User: The target is a bacterial DUF1499 domain-containing protein, possibly just one domain of it, and the binder is a nanobody.
Target sequence: MVSSGSGAGVEGLGATENKLAPCPNSPNCVSTQSEAKRHAMEPLPYLQTREASKERILSILKGMRRMEIVTLTESTIHVKFRTALWKFVDDVEFLFDDRTRAVHFRSASRVGYYDFGLNRRRMKEISEKYLEAVEN
Starting nanobody: EVQLVESGGGLVQTGDSLRLSCAASGSDFPILVMAWFRQAPGKQRELVARVMLDGSTAYADFAKVRFTISRDTAKQTVYLQMSSLRPEDTAVYYCAVRNERGSYWGQGTQVTVSS

The predicted pose of the binder on its target:
Amino acid sequence: MVSSGSGAGVEGLGATENKLAPCPNSPNCVSTQSEAKRHAMEPLPYLQTREASKERILSILKGMRRMEIVTLTESTIHVKFRTALWKFVDDVEFLFDDRTRAVHFRSASRVGYYDFGLNRRRMKEISEKYLEAVEN
Amino acid sequence: EVQLVESGGGLVQTGDSLRLSCAASGSDFPILVMAWFRQAPGKQRELVARVMLDGSTAYADFAKVRFTISRDTAKQTVYLQMSSLRPEDTAVYYCAVRNERGSYWGQGTQVTVSS
């Protein structure tokens, strides 16, 4: 029997059972699946299809500096960002949920406690660019 | 408010070792990150190494083998042990720290490695 818990050994990087890992107690994490207001953000609606939604997210990410793709699956995107000066690594994960036709995401720093709002600002930027494609 | 005092720089020969020290004072909040950066003439300032409050470290690729960062939390002091120094390590080395309010920088200490 294969374990469904595949996120072992890496902080907040697992996506199992159509959900993202929960945020830790620290303020350097945001998630569309968190109930805590300090972490919460709104999920994004699909475009016409999951594939179109995924391609739009990837296009936006590829235009961003210091981004590296970690994994891609049919229903997920995992990338990491490095900050320019201090070289902190943030993980950004997307989960495309066909049931609700929603794009869920989580953005979290791998280490430290305070990110000075960086994870939320990044996801606000991505969300705004993505929603430009929905405006029609 | 946060003050940083760097020491340990100087002129050395290729292959020598050197230990940099930086003591932080005046922080009303825990220092979460301590780090060394360097800036060579005509280059951008770059991270050499950083160490977190929990002791975890990260290094630039050029530093991974030859340099060791450590911190003494009781003394609020960060160290950089540099080994097998090369002329390309010549730079001003800056101590930097972060607490919950922001980042703070030292004045820098010159390291010069001659052939």
């Amino acid at each position: 029997m294969v374990s469904s818990g595949s996120g072992a050994g890496v902080e907040g990087l697992g996506a199992t059972e159509n959900k993202l890992a929960p945020c830790p107690n620290s303020p350097n994490c945001v998630s569309t699946q968190s109930e805590a207001k300090r972490h919460a953000m709104e999920p994004l609606p699909y475009l016409q299809t999951r594939e179109a939604s995924k391609e739009r997210i990837l296009s936006i990410l590829k235009g961003m500096r210091r981004m590296e793709i970690v994994t891609l699956t049919e229903s997920t995107i995992h990338v990491k960002f490095r900050t320019a000066l201090w070289k902190f690594v943030d993980d950004v994960e997307f989960l495309f949920d066909d049931r609700t036709r929603a794009v869920h995401f989580r953005s979290a720093s791998r280490v430290g406690y305070y990110d000075f709002g960086l994870n939320r600002r990044r996801m606000k930027e991505i969300s705004e660019k993505y929603l430009e494609a929905v405006e029609n | 408010e946060v003050q940083l005092v760097e020491s340990g720089g100087g002129l050395v020969q290729t292959g020598d070792s050197l230990r940099l020290s930086c003591a932080a004072s005046g922080s009303d909040f825990p220092i979460l990150v301590m780090a060394w950066f360097r800036q060579a003439p005509g280059k951008q300032r770059e991270l050499v190494a950083r160490v977190m409050l929990d002791g975890s470290t990260a290094y630039a690729d050029f530093a991974k083998v030859r340099f060791t960062i450590s911190r003494d939390t009781a003394k609020q002091t960060v160290y950089l042990q540099m080994s097998s120094l090369r002329p390309e390590d010549t730079a001003v080395y800056y101590c930097a720290v972060r607490n919950e309010r922001g980042s703070y920088w030292g004045q820098g200490t010159q390291v010069t490695v001659s052939s």
What is the site like?

Advisor: It is rich in aromatic side chains. One stretch of the target presents L85 and W86 in a loop and K87 and F88 in a strand, while another loop supplies V111, Y114 and F116. Numbering is sequential along each chain, with no antibody scheme. All structures and binding outcomes here are computed by a prediction model, not measured.

User: So if I introduce N99V in the nanobody's CDR3, does binding go down?

Advisor: Yes, it is predicted to drop. Asparagine and valine both only graze the target's F116, but the neighbors shift. The binder's E100 loses its hydrogen bond and packing with target Y114, and its M52 trades target V111 for G112, although its L32 gains contact with F116. The branched valine may reshape CDR3. The starting design remains the parent, the best so far and the base for each new mutant.

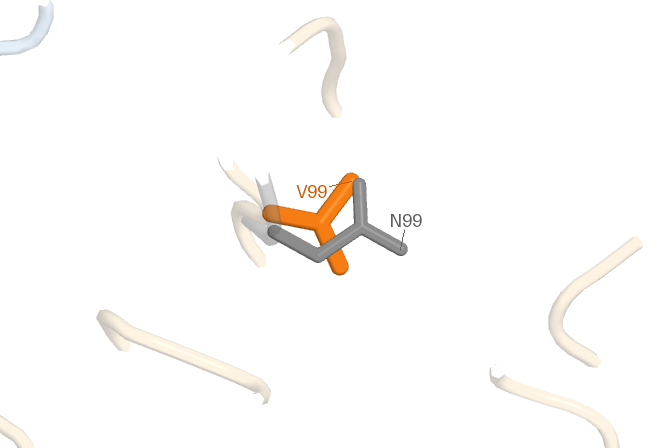
N99V with the old binder laid onto the new pose and no target residue near enough to draw; close-ups show old side chains in gray, new ones in orange and target residues in blue. Here and below, any dashes link polar atoms that lie close in one sampled model; a bond that most other predictions lack is treated as absent in the text.

User: How would R98Q with S103V, both in CDR3, change the binder's engagement with the target?

Advisor: It weakens the predicted engagement. R98 lies against the target's W86, F88 and F116, whereas the shorter glutamine hydrogen-bonds to W86 but gives up F88. Valine at 103 packs against target L85 and W86, where serine only brushed W86, and the binder's M52 loses target V111. The losses may outweigh the gains, but neither edit can be singled out. The parent stays.

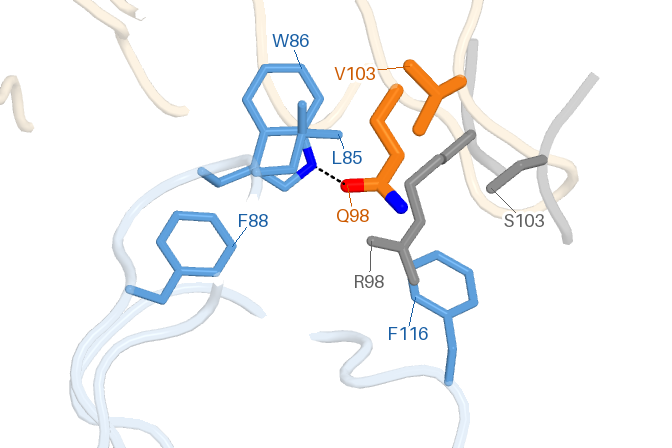
R98Q and S103V with target L85, W86, F88 and F116.

User: Is binding lost with E100R and S103E in CDR3?

Advisor: No, the model predicts a gain. Arginine at 100 hydrogen-bonds to and packs against the target's Y114, just as glutamate did. At 103, the longer glutamate now rests against target W86 and hydrogen-bonds to it. A carboxylate is a good partner for tryptophan's ring NH, so that is a plausible source of the gain, though the edits come as a pair. Both are carried forward into the new parent.

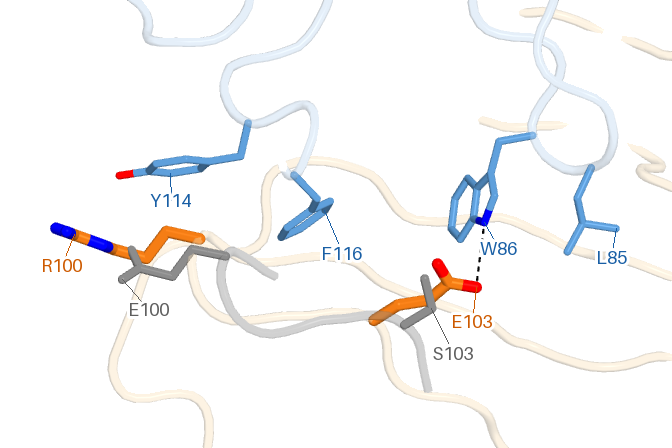
E100R and S103E with target L85, W86, Y114 and F116.

User: Is M52V in CDR2, together with E103V, harmful or helpful to the complex?

Advisor: Very harmful in the prediction, which finds no reliable binding pose. In the parent, the flexible M52 reaches the target's F88 and V111, and E103 hydrogen-bonds to W86. Valine is shorter than either and cannot make that side-chain bond, so two supports may fail together. The parent is kept.

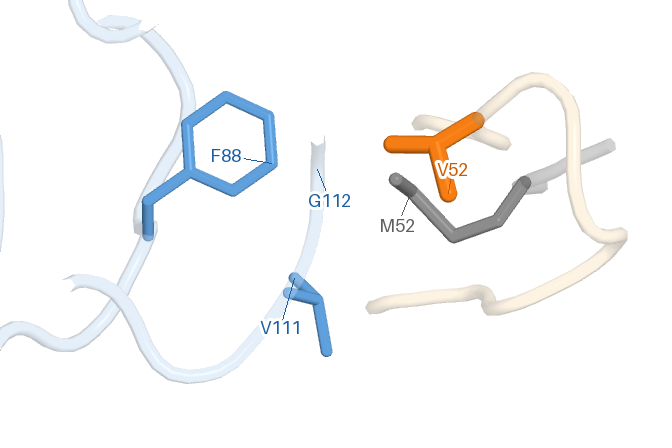
M52V with target F88, V111 and G112.

User: Is binding worse or better with V33I in CDR1 and R98Y?

Advisor: Much worse, as modelled. Isoleucine keeps valine's contacts with the target's W86 and F88. Tyrosine at 98 stays against W86 and bonds to the backbone of target Y114, but leaves F116. The binder's R100 picks up Y113, yet its L32 loses Y114, its M52 loses F88, and its R50 loses a hydrogen bond to the W86 backbone. Added bulk at either position may push the surfaces out of register. Neither edit is kept.

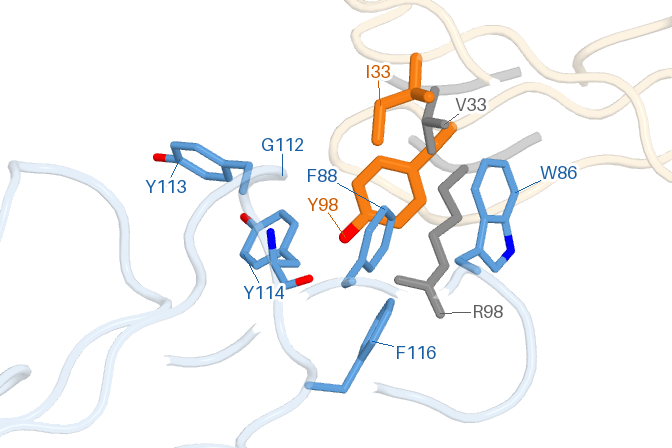
R98Y and V33I with target W86, F88, G112, Y113, Y114 and F116.

User: Is binding better after R50F in CDR2 plus R98N, or not?

Advisor: Not better. It is predicted to be far worse, with no dependable pose. The parent's R50 hydrogen-bonds to the backbone of target W86 and lies against F88, and a phenylalanine side chain cannot make that bond. Asparagine may also be too short to span target W86 and F116 as R98 does. Either could be responsible, and the parent stands.

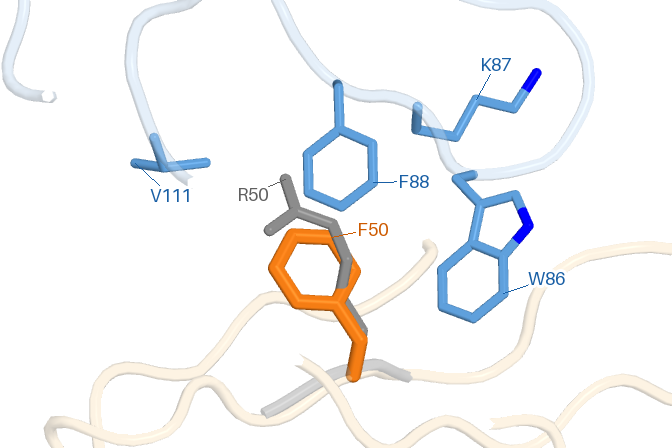
R50F, laid onto the earlier design's pose, with target W86, K87, F88 and V111.

User: So if I introduce V97W and G102W in CDR3, does binding go down?

Advisor: Yes, predicted binding drops steeply, and the model cannot place the binder with confidence. In the parent, V97 only skims the target's W86 and G102 only skims F116. Light contact need not mean spare room: the large rings may crowd the loop, and replacing glycine restricts how the backbone can turn. The parent is unchanged.

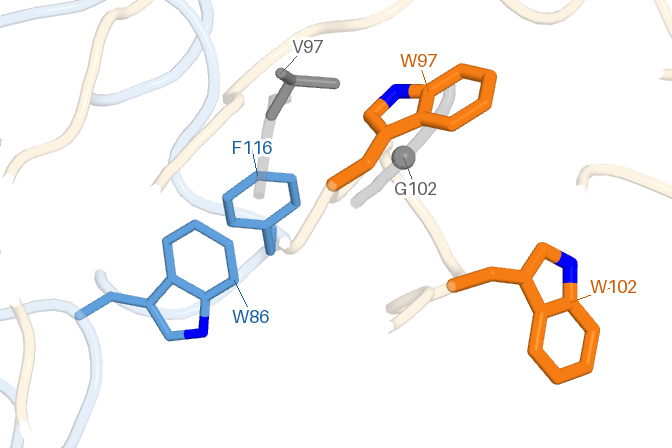
V97W and G102W with target W86 and F116.

User: How would A58Y in CDR2 change engagement with the target?

Advisor: It strengthens the computed engagement. Alanine has no consistent target contact, while tyrosine reaches the target's K87 and packs against it. An aromatic face suits lysine's long hydrocarbon stem and positive tip, which probably explains the benefit. The binder's framework L47 also gains contact with target W86. This mutant becomes the parent.

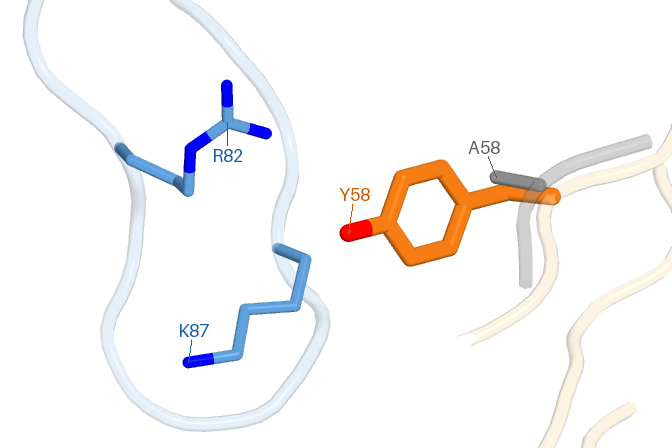
A58Y with target R82 and K87.

User: Is binding lost with R98S and R101K in CDR3?

Advisor: Yes, binding is expected to decline. Serine hardly reaches the target's W86 and F116, which R98 packs against, while lysine at 101 grazes F116 as arginine did. The binder's M52 regains target V111 and its R100 regains a hydrogen bond to Y114, both missing from the current parent, but that is not enough. Lost packing at 98 is the likelier cause, though it is not isolated here. The parent stays.

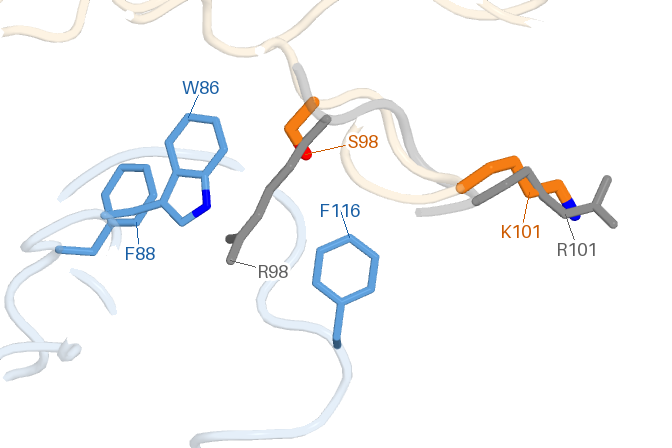
R98S and R101K with target W86, F88 and F116.

User: Is P30E in CDR1 harmful or helpful to the complex?

Advisor: Neither; the prediction is roughly neutral. Neither proline nor glutamate makes lasting contact with the target, so the new charge apparently has no partner there. The parent keeps P30.

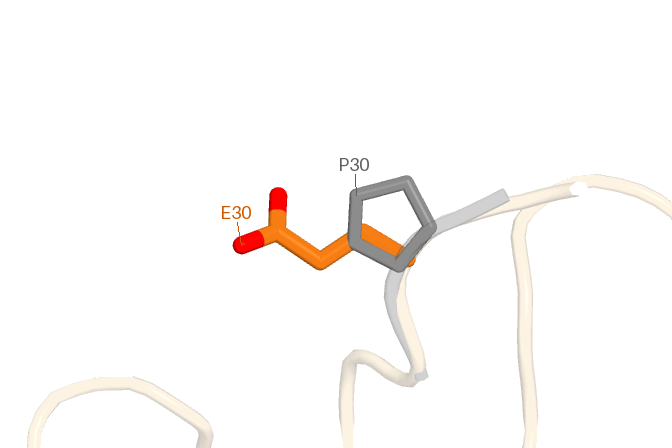
P30E, with no target residue close enough to draw.

User: Is binding worse or better with R101L?

Advisor: Neither; it is predicted to be about the same. Leucine, like arginine, sits at the fringe of the target's F116. Exchanging a charged side chain for a greasy one seems to matter little with so slight a contact. The edit is not carried forward.

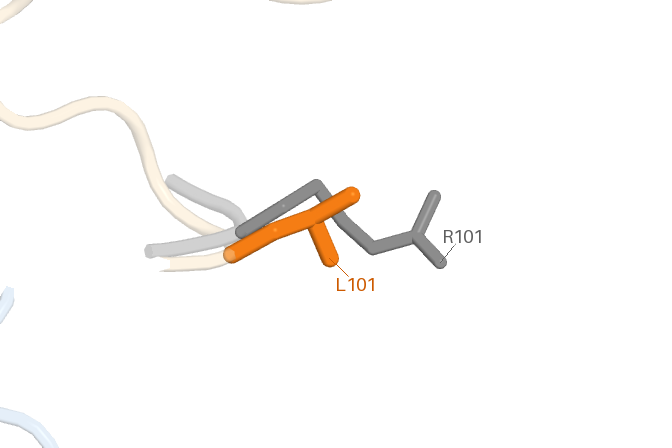
R101L, with no target residue near enough to show.

User: Is binding better after L32D in CDR1, or not?

Advisor: Better, yes, according to the model. Leucine touches only the target's Y114. Aspartate fits against G112, Y113 and Y114 and hydrogen-bonds to the backbone of Y113, while the binder's M52 recovers target V111. Even an aromatic loop exposes polar backbone groups, and a short carboxylate appears well placed to accept a bond from one. L32D joins the parent.

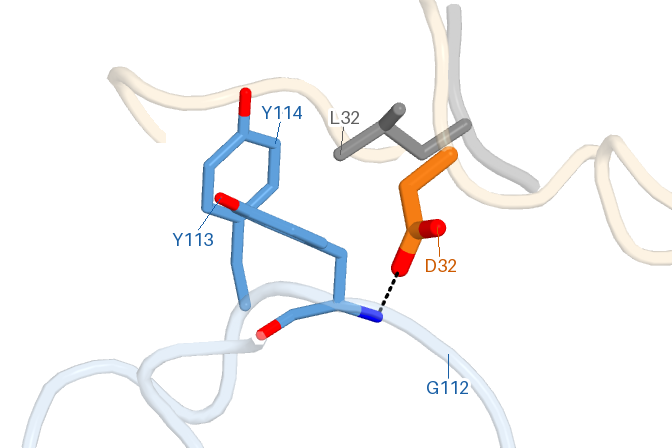
L32D with target G112, Y113 and Y114.

User: So if I introduce A35L in CDR1 and Y58E, does binding go down?

Advisor: Yes, it falls sharply in the prediction, leaving no trustworthy pose. The small A35 sits against the target's W86, so leucine may take space that the ring needs. Glutamate at 58 could in principle pair with target K87, but it removes the aromatic face that packed there. The two effects cannot be separated, and the parent is retained.

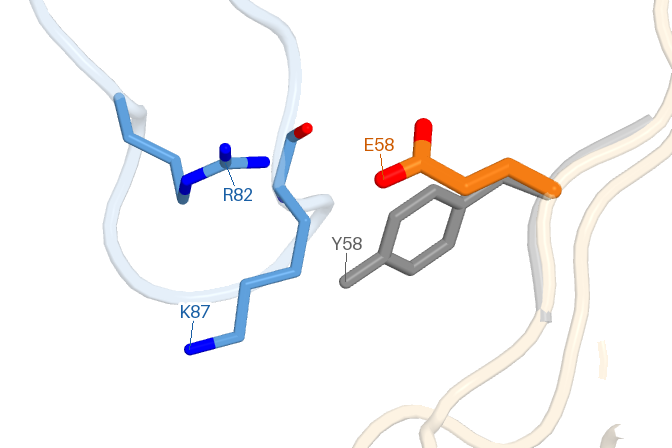
Y58E, laid onto the earlier design's pose, with target R82 and K87.

User: How would V33K change engagement with the target?

Advisor: It greatly weakens predicted engagement, and no convincing pose emerges. V33 nestles against the target's W86 and F88. Lysine would put a longer, charged side chain into that hydrophobic spot, probably at a cost in both fit and lost contact with water. The parent keeps valine.

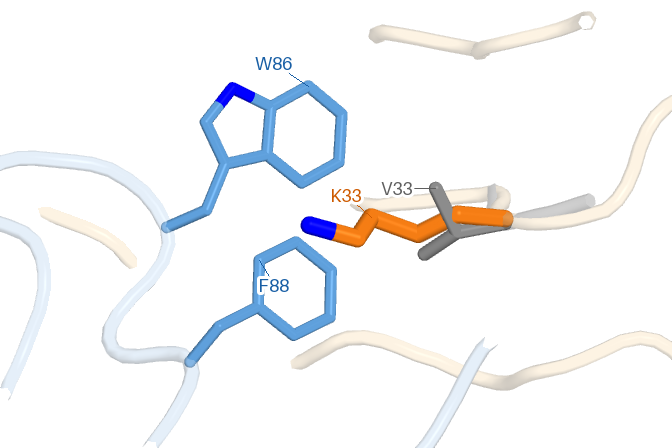
V33K, laid onto the earlier design's pose, with target W86 and F88.

User: Is binding lost with R98I?

Advisor: No, predicted binding is preserved at about the same level. Isoleucine keeps arginine's contacts with the target's W86 and F116 and adds F88. This suggests that position 98 needs hydrocarbon against those rings more than a positive charge. The mutants carrying glutamine, tyrosine, asparagine or serine here fit that idea, though each had a second edit. With no clear gain, the parent keeps R98.

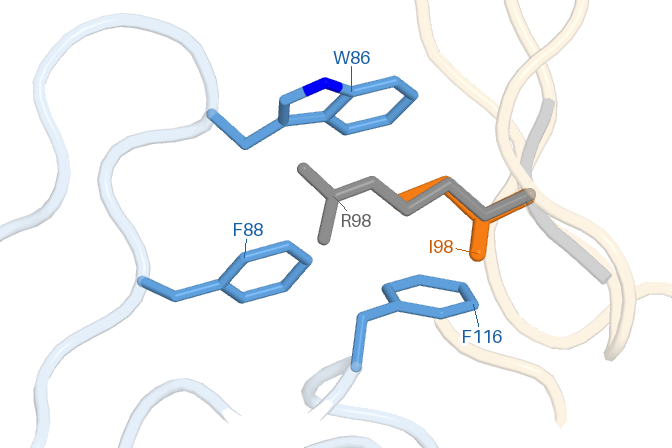
R98I with target W86, F88 and F116.

User: Is D32V harmful or helpful to the complex?

Advisor: Harmful, by the prediction. Valine touches only the target's Y114, giving up aspartate's contacts with G112 and Y113 and its bond to the Y113 backbone. The binder's M52 also loses target V111. Both leucine and valine trail aspartate here, which supports a role for the polar contact. The parent keeps D32.

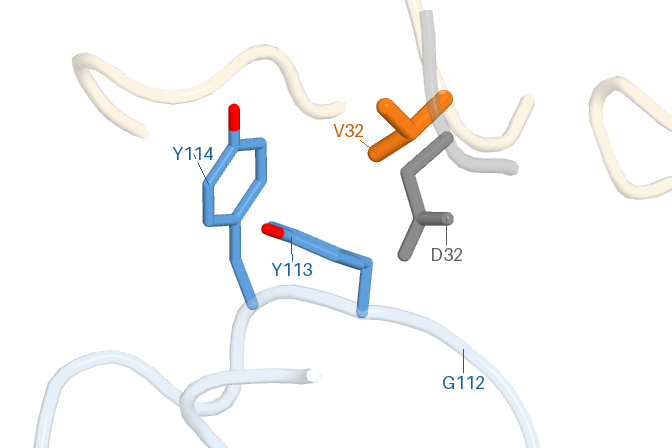
D32V with target G112, Y113 and Y114.

User: Which design comes out best overall?

Advisor: The current parent, carrying L32D, A58Y, E100R and S103E. It is predicted to bind far better than the start, with a confidently modelled interface.
Its sequence: EVQLVESGGGLVQTGDSLRLSCAASGSDFPIDVMAWFRQAPGKQRELVARVMLDGSTYYADFAKVRFTISRDTAKQTVYLQMSSLRPEDTAVYYCAVRNRRGEYWGQGTQVTVSS

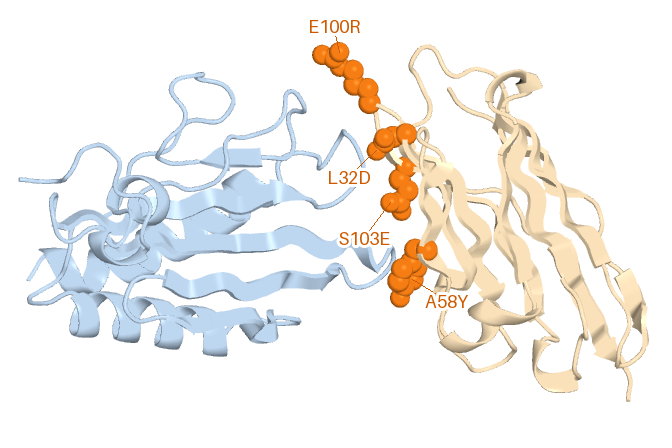
The whole final complex, with the target in pale blue, the binder in pale orange and the side chains that differ from the start as orange spheres.

User: What does this target want from a binder?

Advisor: The predictions favor a snug, largely hydrophobic cradle for the target's W86 and its neighbors L85 and F88. The binder builds it from small V33, A35 and A96, larger F37, L47, M52 and W105, and arginine or isoleucine at 98. Around it, they favor well-placed polar groups: binder R50 bonding to the backbone of target W86 and K87, E103 to W86, and D32 to the backbone of Y113. An aromatic side chain at 58 suits target K87, and R100 covers target Y114. Binder positions 30 and 101 tolerate the changes tried.

The predictions disfavor lysine at 33, valine at 99 and a hydrophobic side chain at 32. On the less certain evidence of paired edits, they also argue against added bulk at 33, 35, 97 or 102, shortening M52, a short polar residue or tyrosine at 98, and removing the hydrogen-bonding groups at 50 and 103.